The starting design was a nanobody set against ATP synthase subunit F from an unclassified Eubacteriales bacterium. All structures and outcomes described here are model-based predictions, and none was tested experimentally.

Target: MKSYLLCQKEATLLCMRLAGISGSIVSTPEETINMIEKLMTQNDVGIIMISENLTIQNRQYIMEKKLSQNKKLFIQIPEPEGVIHKDYITQQIGNSIGLKL

Starting nanobody: QVQLVQSGGGLVQAGGSLRLSCAASVRLSRFYRMGWYRQAPGKQRELVADIFISGYTLYADSGKGRFTISRDNAKNTVYLQMNRLKPEDTAVYYCHAGPIDDDVNQAWGQGTQVTVSS

Co-folded model of the target and the binder:
């Protein structure tokens, strides 16, 4: 069971890759929807992590996807300015799935 | 190797309609998406419409409300119905398919000219 990240910033992507999480940079709603639809076809992906701005830009689409299935978990993550710390990302994932770390 | 064979297109008066077809050499279930891009002379290629394996459809603003993408899985074919055509819709239209399997290259059709006269 893998996680996959969709984000807007290279720093976010590189930080998550150091934590062993694959991902892609997407910017437009078209790119974001395209990637989510592809990830929905991949049985080895269980968690789709999406940056906050991308979630806001695609709110209706993402809500529809959350409601239409229960096999994949969508986790919203922030992309703050500056250095992204591994503990921050781990804490946000834990909070999103209800785990206290 | 996947082949996409396009048909339809041609010259039409403004306000007219055309239907583009794109037949795949394999079952459409091999793709997570199929759709059209277009390229006008001197312009960048742009998305027109997509249909995803889920049935979700996506339209660029330029054709929204005028264009409809659909599919016939039995014929391995995707259609783009273009209504109320404008001279701005003049371009070469390329069918595109995104395969589920990352080991397979993305597929493009040969292109079809659509010309809308005023």
């Amino acid at each position: 069971m893998k996680s996959y990240l969709l984000c807007q910033k290279e720093a976010t992507l590189l930080c998550m890759r150091l934590a062993g999480i694959s991902g892609s940079i997407v910017s437009t709603p078209e790119e974001t929807i395209n990637m989510i639809e592809k990830l929905m076809t991949q049985n080895d992906v269980g968690i789709i992590m999406i940056s906050e701005n991308l979630t806001i830009q695609n709110r209706q689409y993402i809500m529809e996807k959350k409601l239409s299935q229960n096999k994949k978990l969508f986790i919203q993550i922030p992309e703050p300015e500056g250095v992204i710390h591994k503990d921050y990302i781990t804490q946000q994932i834990g909070n999103s799935i209800g785990l206290k770390l | 190797q996947v082949q996409l064979v396009q048909s339809g297109g041609g010259l039409v008066q403004a306000g007219g309609s055309l239907r583009l077809s794109c037949a795949a050499s394999v079952r459409l279930s091999r793709f997570y998406r199929m759709g059209w891009y277009r390229q006008a002379p001197g312009k960048q290629r742009e998305l027109v419409a997509d249909i995803f394996i889920s049935g979700y459809t996506l339209y660029a603003d330029s054709g929204k409300g005028r264009f409809t993408i659909s599919r016939d899985n039995a014929k391995n074919t995707v259609y783009l119905q273009m209504n109320r055509l404008k001279p701005e819709d003049t371009a070469v239209y390329y069918c595109h398919a995104g395969p589920i399997d990352d080991d397979v290259n993305q597929a493009w059709g040969q292109g079809t000219q659509v010309t809308v006269s005023s």

Residues are numbered sequentially along each chain, not by an antibody scheme. The nanobody sat on a mostly helical face of the target. From CDR1, Y32 and R33 hydrogen-bonded to the target's N34, with Y32 also lying against E37 and K38. From CDR2, F52 covered the target's I33, N34 and E37, S54 hydrogen-bonded to E37, Y56 rested on I33 and Y61, and L58 met E30. From CDR3, I100 touched the target's T41.

Each variant carried one nanobody mutation and was compared with the baseline, the best design up to that point.

## S54D

S54D put an aspartate in place of the CDR2 serine that hydrogen-bonded to the target's E37. Its predicted effect was to weaken binding greatly, and the variant could not be placed reliably. Aspartate probably repelled the glutamate that the serine hydroxyl had paired with.

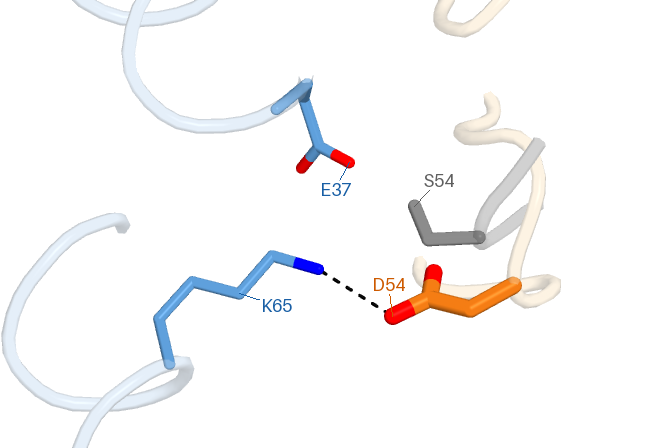
S54D near the target's E37 and K65, with the old side chain gray, the new one orange and target residues blue. In every panel, a dashed line is a polar contact in that particular model; only those that persist from model to model count as bonds in the text.

## Y56K

Y56K replaced the CDR2 tyrosine lying on the target's I33 and Y61. The modelled grip was far looser than before, with no trustworthy pose. A flexible, charged lysine was probably a poor cover for these largely nonpolar side chains.

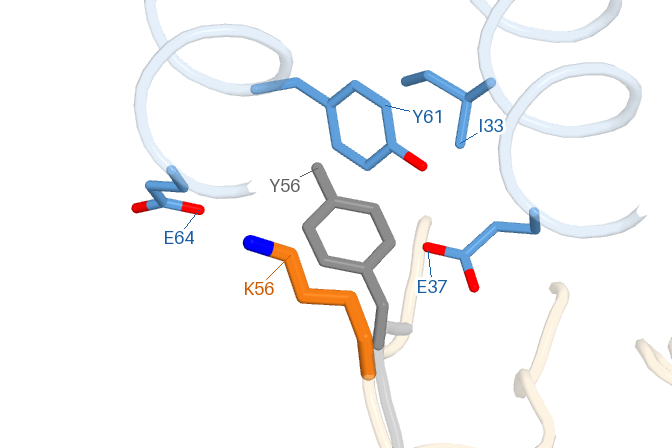
Y56K laid onto the baseline pose, with the target's I33, E37, Y61 and E64.

## Y56I

Y56I offered the target's I33 and Y61 an isoleucine instead of the ring. Predicted affinity declined steeply, and the binding mode was uncertain. Hydrophobicity alone seemed insufficient, perhaps because a short, branched chain lacks tyrosine's reach and flat face.

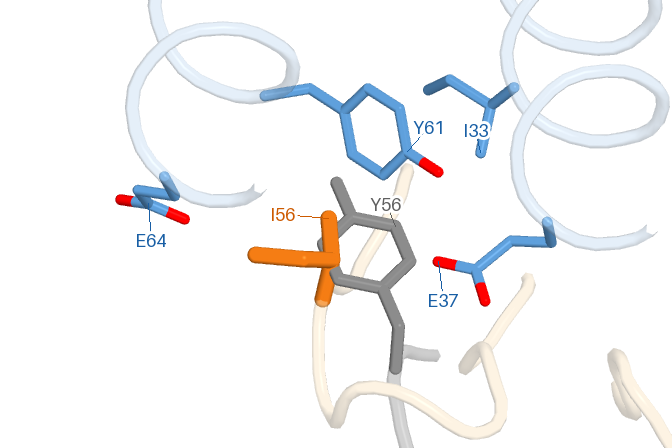
Y56I among the target's I33, E37, Y61 and E64.

## I100L

I100L exchanged the CDR3 isoleucine touching the target's T41 for its isomer. The mutation weakened computed binding. Leucine held no lasting contact with the target, which suggested that branching close to the backbone helped this residue meet T41.

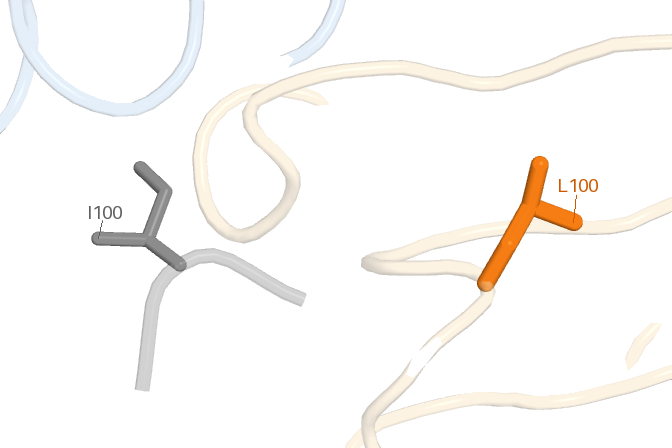
I100L with the old binder laid onto the new pose, and no target residue close enough to draw.

## L58I

L58I made the opposite exchange in CDR2, where leucine rested against the target's E30. The predicted hold was much looser, and no dependable pose emerged. The altered branching may have spoiled the fit, though the contact with E30 hardly explained so large a loss.

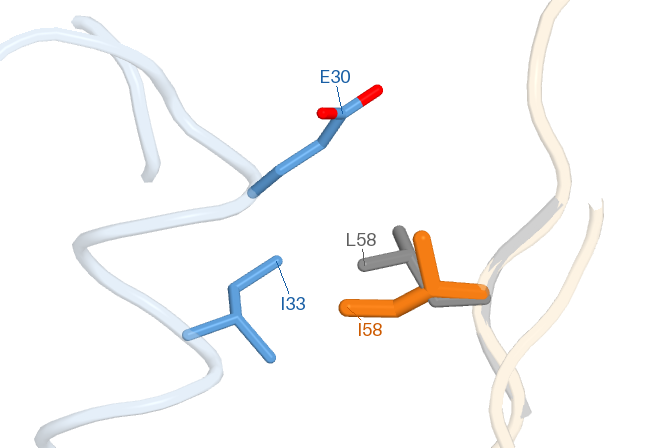
L58I laid onto the baseline pose, beside the target's E30 and I33.

## Y32E

Y32E introduced an acid in CDR1, where tyrosine hydrogen-bonded to the target's N34 and lay along N34, E37 and K38. Modelled affinity declined. The glutamate formed a salt bridge with K38, while the nanobody's I100 moved from T41 to N34, E37 and K38. The charge pair apparently did not repay the loss of the ring and its hydrogen bond.

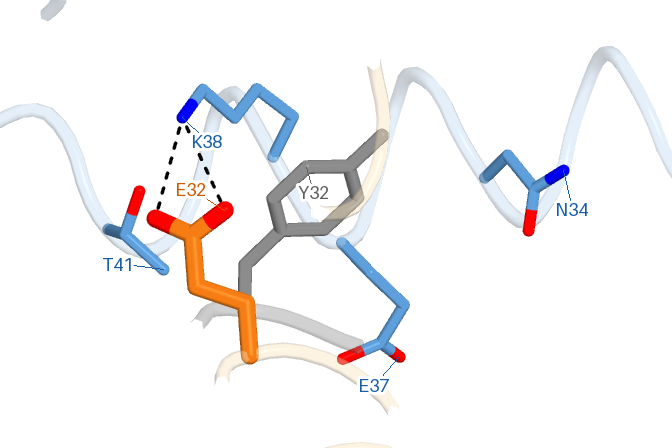
Y32E with the target's N34, E37, K38 and T41.

## Y32K

Y32K put a positive charge in place of the same ring over the target's N34, E37 and K38. This was predicted to weaken binding severely, and the variant's placement was unreliable. Besides losing the ring, it may have suffered repulsion from K38.

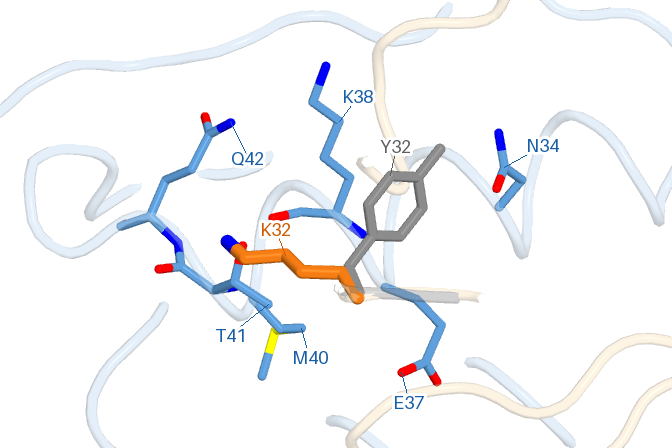
Y32K laid onto the baseline pose, with target residues including N34, E37 and K38.

## Y32H

Y32H substituted a smaller, polar ring for the tyrosine at the target's N34, E37 and K38. The computed grip was looser than before. Histidine kept a hydrogen bond to N34 and contact with K38, but no longer lay against N34 or E37. Its smaller surface was the likely cost.

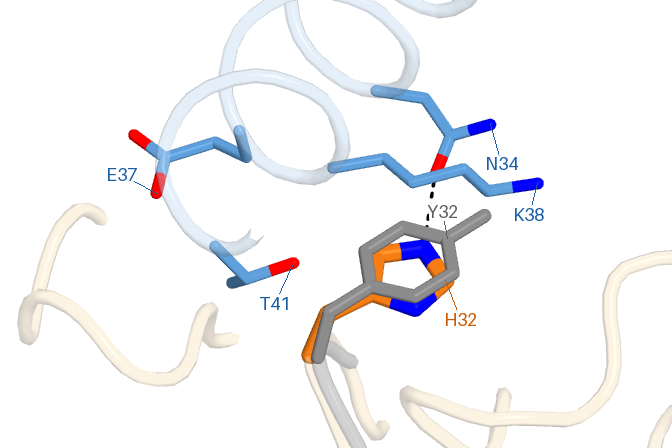
Y32H beside the target's N34, E37, K38 and T41.

## Y32R

Y32R brought arginine to the tyrosine's site against the target's N34, E37 and K38. Predicted affinity fell sharply, and the pose was left in doubt. As with lysine, a positive charge near K38 plausibly compounded the loss of the ring.

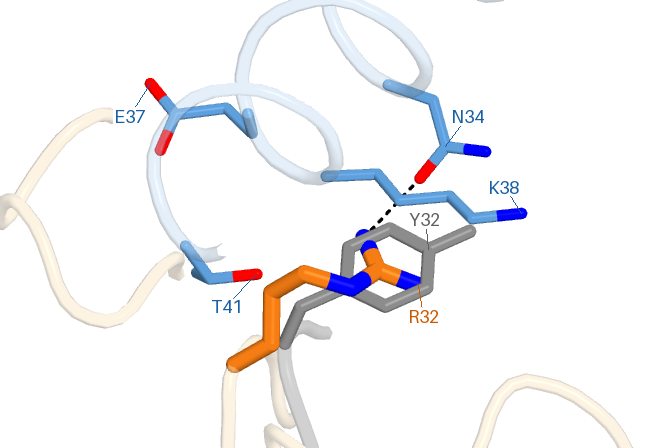
Y32R near the target's N34, E37, K38 and T41.

## I100N

I100N made the residue touching the target's T41 polar. It greatly weakened modelled binding. Like leucine, asparagine found no stable contact, and its larger penalty suggested that nonpolar character mattered here as well as shape.

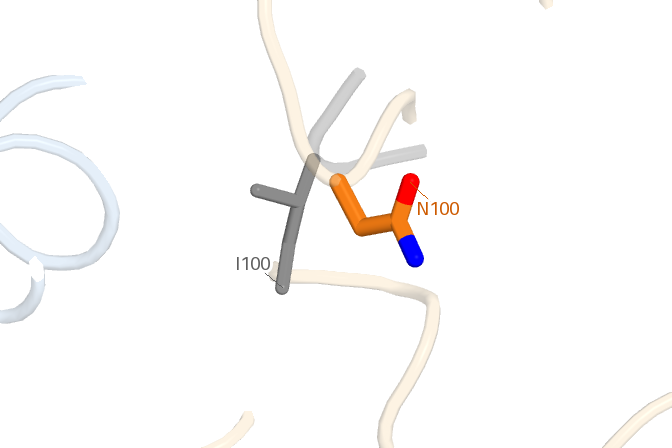
I100N with the old binder laid onto the new pose, and no target residue in drawing range.

## Y56M

Y56M tried methionine in place of the tyrosine on the target's I33 and Y61. The expected grip was far looser, with no well-defined pose. Even a long, adaptable nonpolar chain seemed unable to stand in for the ring.

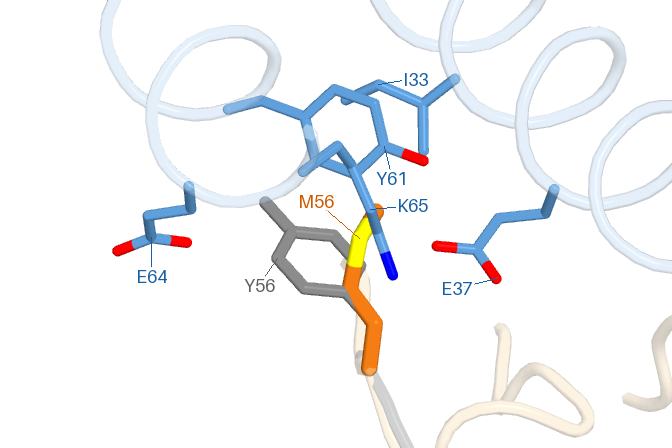
Y56M laid onto the baseline pose, with target residues including I33 and Y61.

## Y32F

Y32F removed only the hydroxyl from the tyrosine that bonded to the target's N34 and lay along N34, E37 and K38. Computed affinity declined. Phenylalanine still rested on N34 and K38, but the hydrogen bond and the E37 contact were gone. Together with histidine, this implied that both a full-sized ring and a polar group contributed.

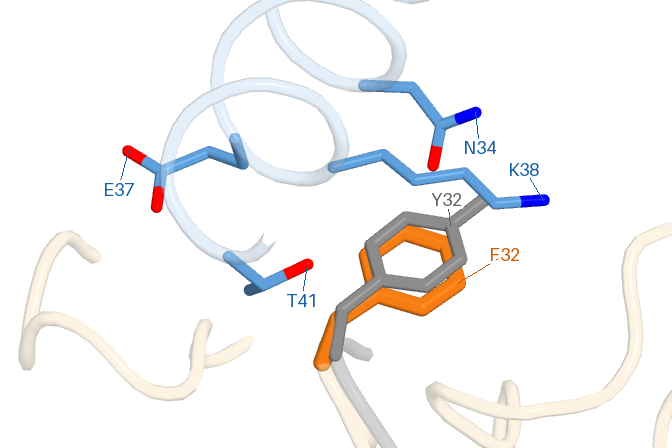
Y32F against the target's N34, E37, K38 and T41.

## Y56Q

Y56Q placed a neutral amide where tyrosine spanned the target's I33 and Y61. It weakened predicted binding by a wide margin. Glutamine reached Y61 but not I33, again suggesting that the position needed a broad side chain able to cover both.

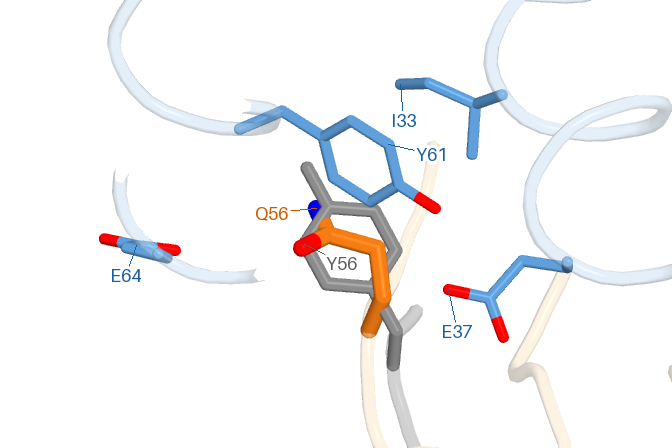
Y56Q with the target's I33, E37, Y61 and E64.

## F52D

F52D replaced the CDR2 phenylalanine covering the target's I33, N34 and E37. The modelled hold was much looser, and the variant could not be positioned with confidence. Aspartate removed a large nonpolar surface and brought negative charge near E37, and either could have been responsible.

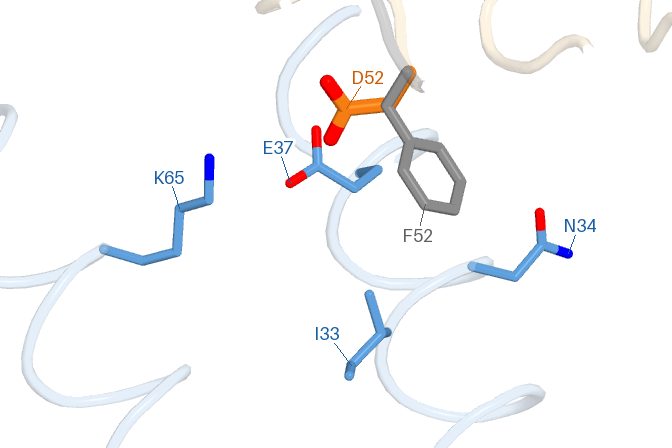
F52D laid onto the baseline pose, near the target's I33, N34, E37 and K65.

## Q106E

Q106E changed a CDR3 glutamine that had no persistent contact with the target. Predicted affinity improved, and this variant became the baseline. The glutamate made no lasting contact either, so the contacts did not explain the gain. An effect on loop conformation or overall charge was possible.

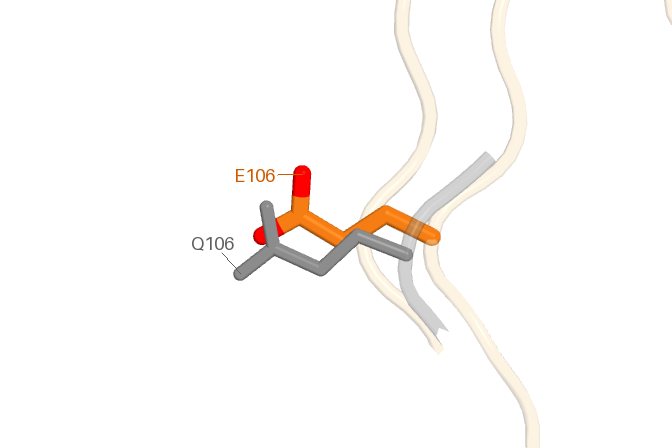
Q106E, with no target residue close enough to draw.

## I53R

I53R, made on the Q106E baseline, replaced a CDR2 isoleucine that only grazed the target's T41. It left computed binding about as it was and was not carried forward. Arginine likewise just brushed T41, while the nanobody's Y32 lost contact with E37. The position was probably too peripheral for this swap to matter.

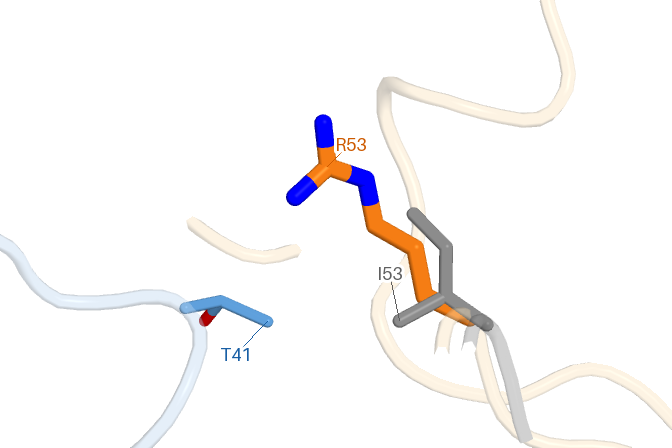
I53R beside the target's T41.

## R33K

R33K altered the CDR1 arginine that hydrogen-bonded to the target's N34 and rested against it. The predicted grip was tighter than before, and R33K joined Q106E in the baseline.

Lysine kept both interactions with N34, and the nanobody's I100 gained a backbone hydrogen bond to the target's Q42. Meanwhile Y32 lost contact with E37, F52 lost I33, and S54 lost a hydrogen bond it had made to K65 in the preceding baseline. The slimmer side chain may have let the nanobody settle differently, though these mixed changes did not identify a single cause.

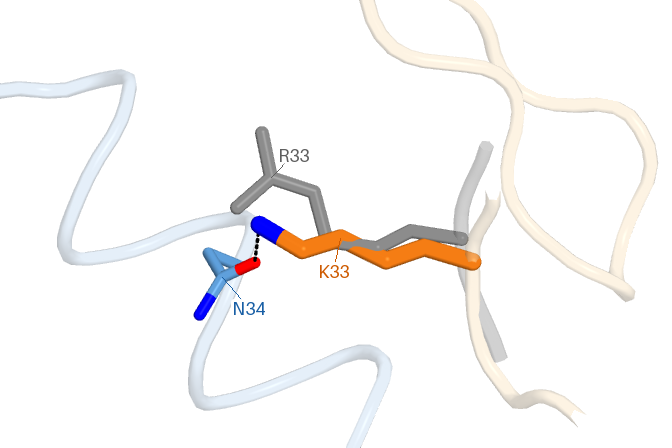
R33K next to the target's N34.

## Y32Q

On the baseline carrying Q106E and R33K, Y32Q replaced a tyrosine that bonded to the target's N34 and lay on N34 and K38. Modelled affinity dropped steeply, and no reliable pose was found. An amide can hydrogen-bond, but that ability evidently did not make up for the ring.

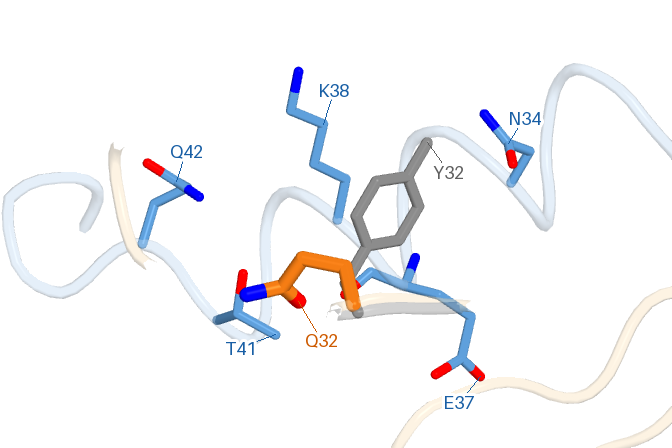
Y32Q laid onto the baseline pose, with the target's N34, E37, K38, T41 and Q42.

## Y32E with Q106E and R33K

Y32E was repeated on this newer baseline, again removing the tyrosine from the target's N34 and K38. It was predicted to weaken binding greatly.

The salt bridge with K38 formed again, but the surrounding contacts shifted. The nanobody's F52 regained I33 and I100 moved from T41 to N34, while K33 stopped resting against N34 and L58 lost a contact with I33. The nanobody's D50 also came close to the target's like-charged E30. That repulsion may help explain why the mutation cost more here than in the starting design.

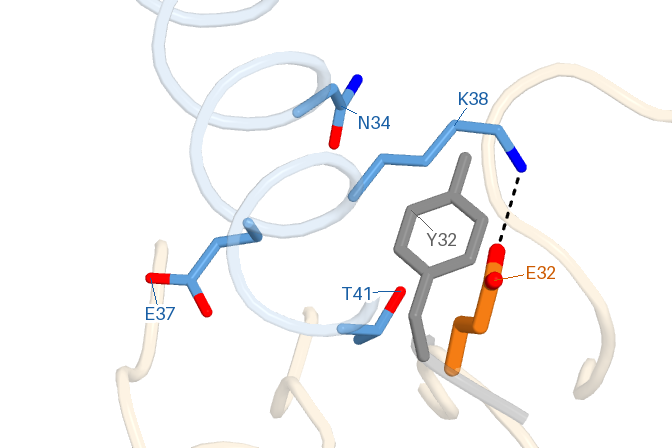
Y32E on the newer baseline, with the target's N34, E37, K38 and T41.

## Final design

The best design overall carried R33K and Q106E. It had a confidently modelled interface and was predicted to bind far better than the starting nanobody.

Final nanobody: QVQLVQSGGGLVQAGGSLRLSCAASVRLSRFYKMGWYRQAPGKQRELVADIFISGYTLYADSGKGRFTISRDNAKNTVYLQMNRLKPEDTAVYYCHAGPIDDDVNEAWGQGTQVTVSS

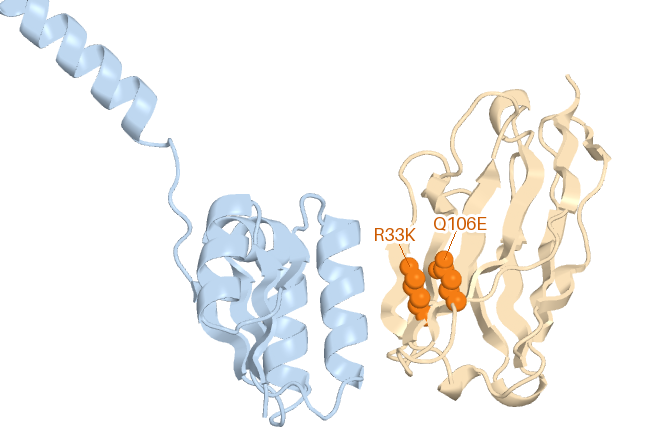
The whole final complex, with the target pale blue, the nanobody pale orange and the side chains that differ from the start as orange spheres.

## What the target wants

The predictions favored aromatic side chains along the target's helical face. Tyrosine at nanobody position 32 offered both a ring against N34 and K38 and a hydrogen bond to N34. Tyrosine at 56 spanned I33 and Y61, and phenylalanine at 52 covered N34 and E37, although only aspartate was tried in its place.

Around these rings, the models preferred lysine at 33 for N34, serine at 54 for E37, leucine at 58 for E30 and I33, and isoleucine at 100 for T41, with a backbone hydrogen bond to Q42. In the final complex the nanobody's D102 also formed a salt bridge with K38, though no variant probed it. Glutamate at 106 helped without a direct contact, and position 53 tolerated arginine.

The predictions argued against acids at 52 or 54 near the target's E37, positive charges at 32 near K38, and giving up the Y32 ring for a salt bridge. They also disfavored non-aromatic residues at 56, a polar residue at 100, and even leucine–isoleucine swaps at 58 and 100.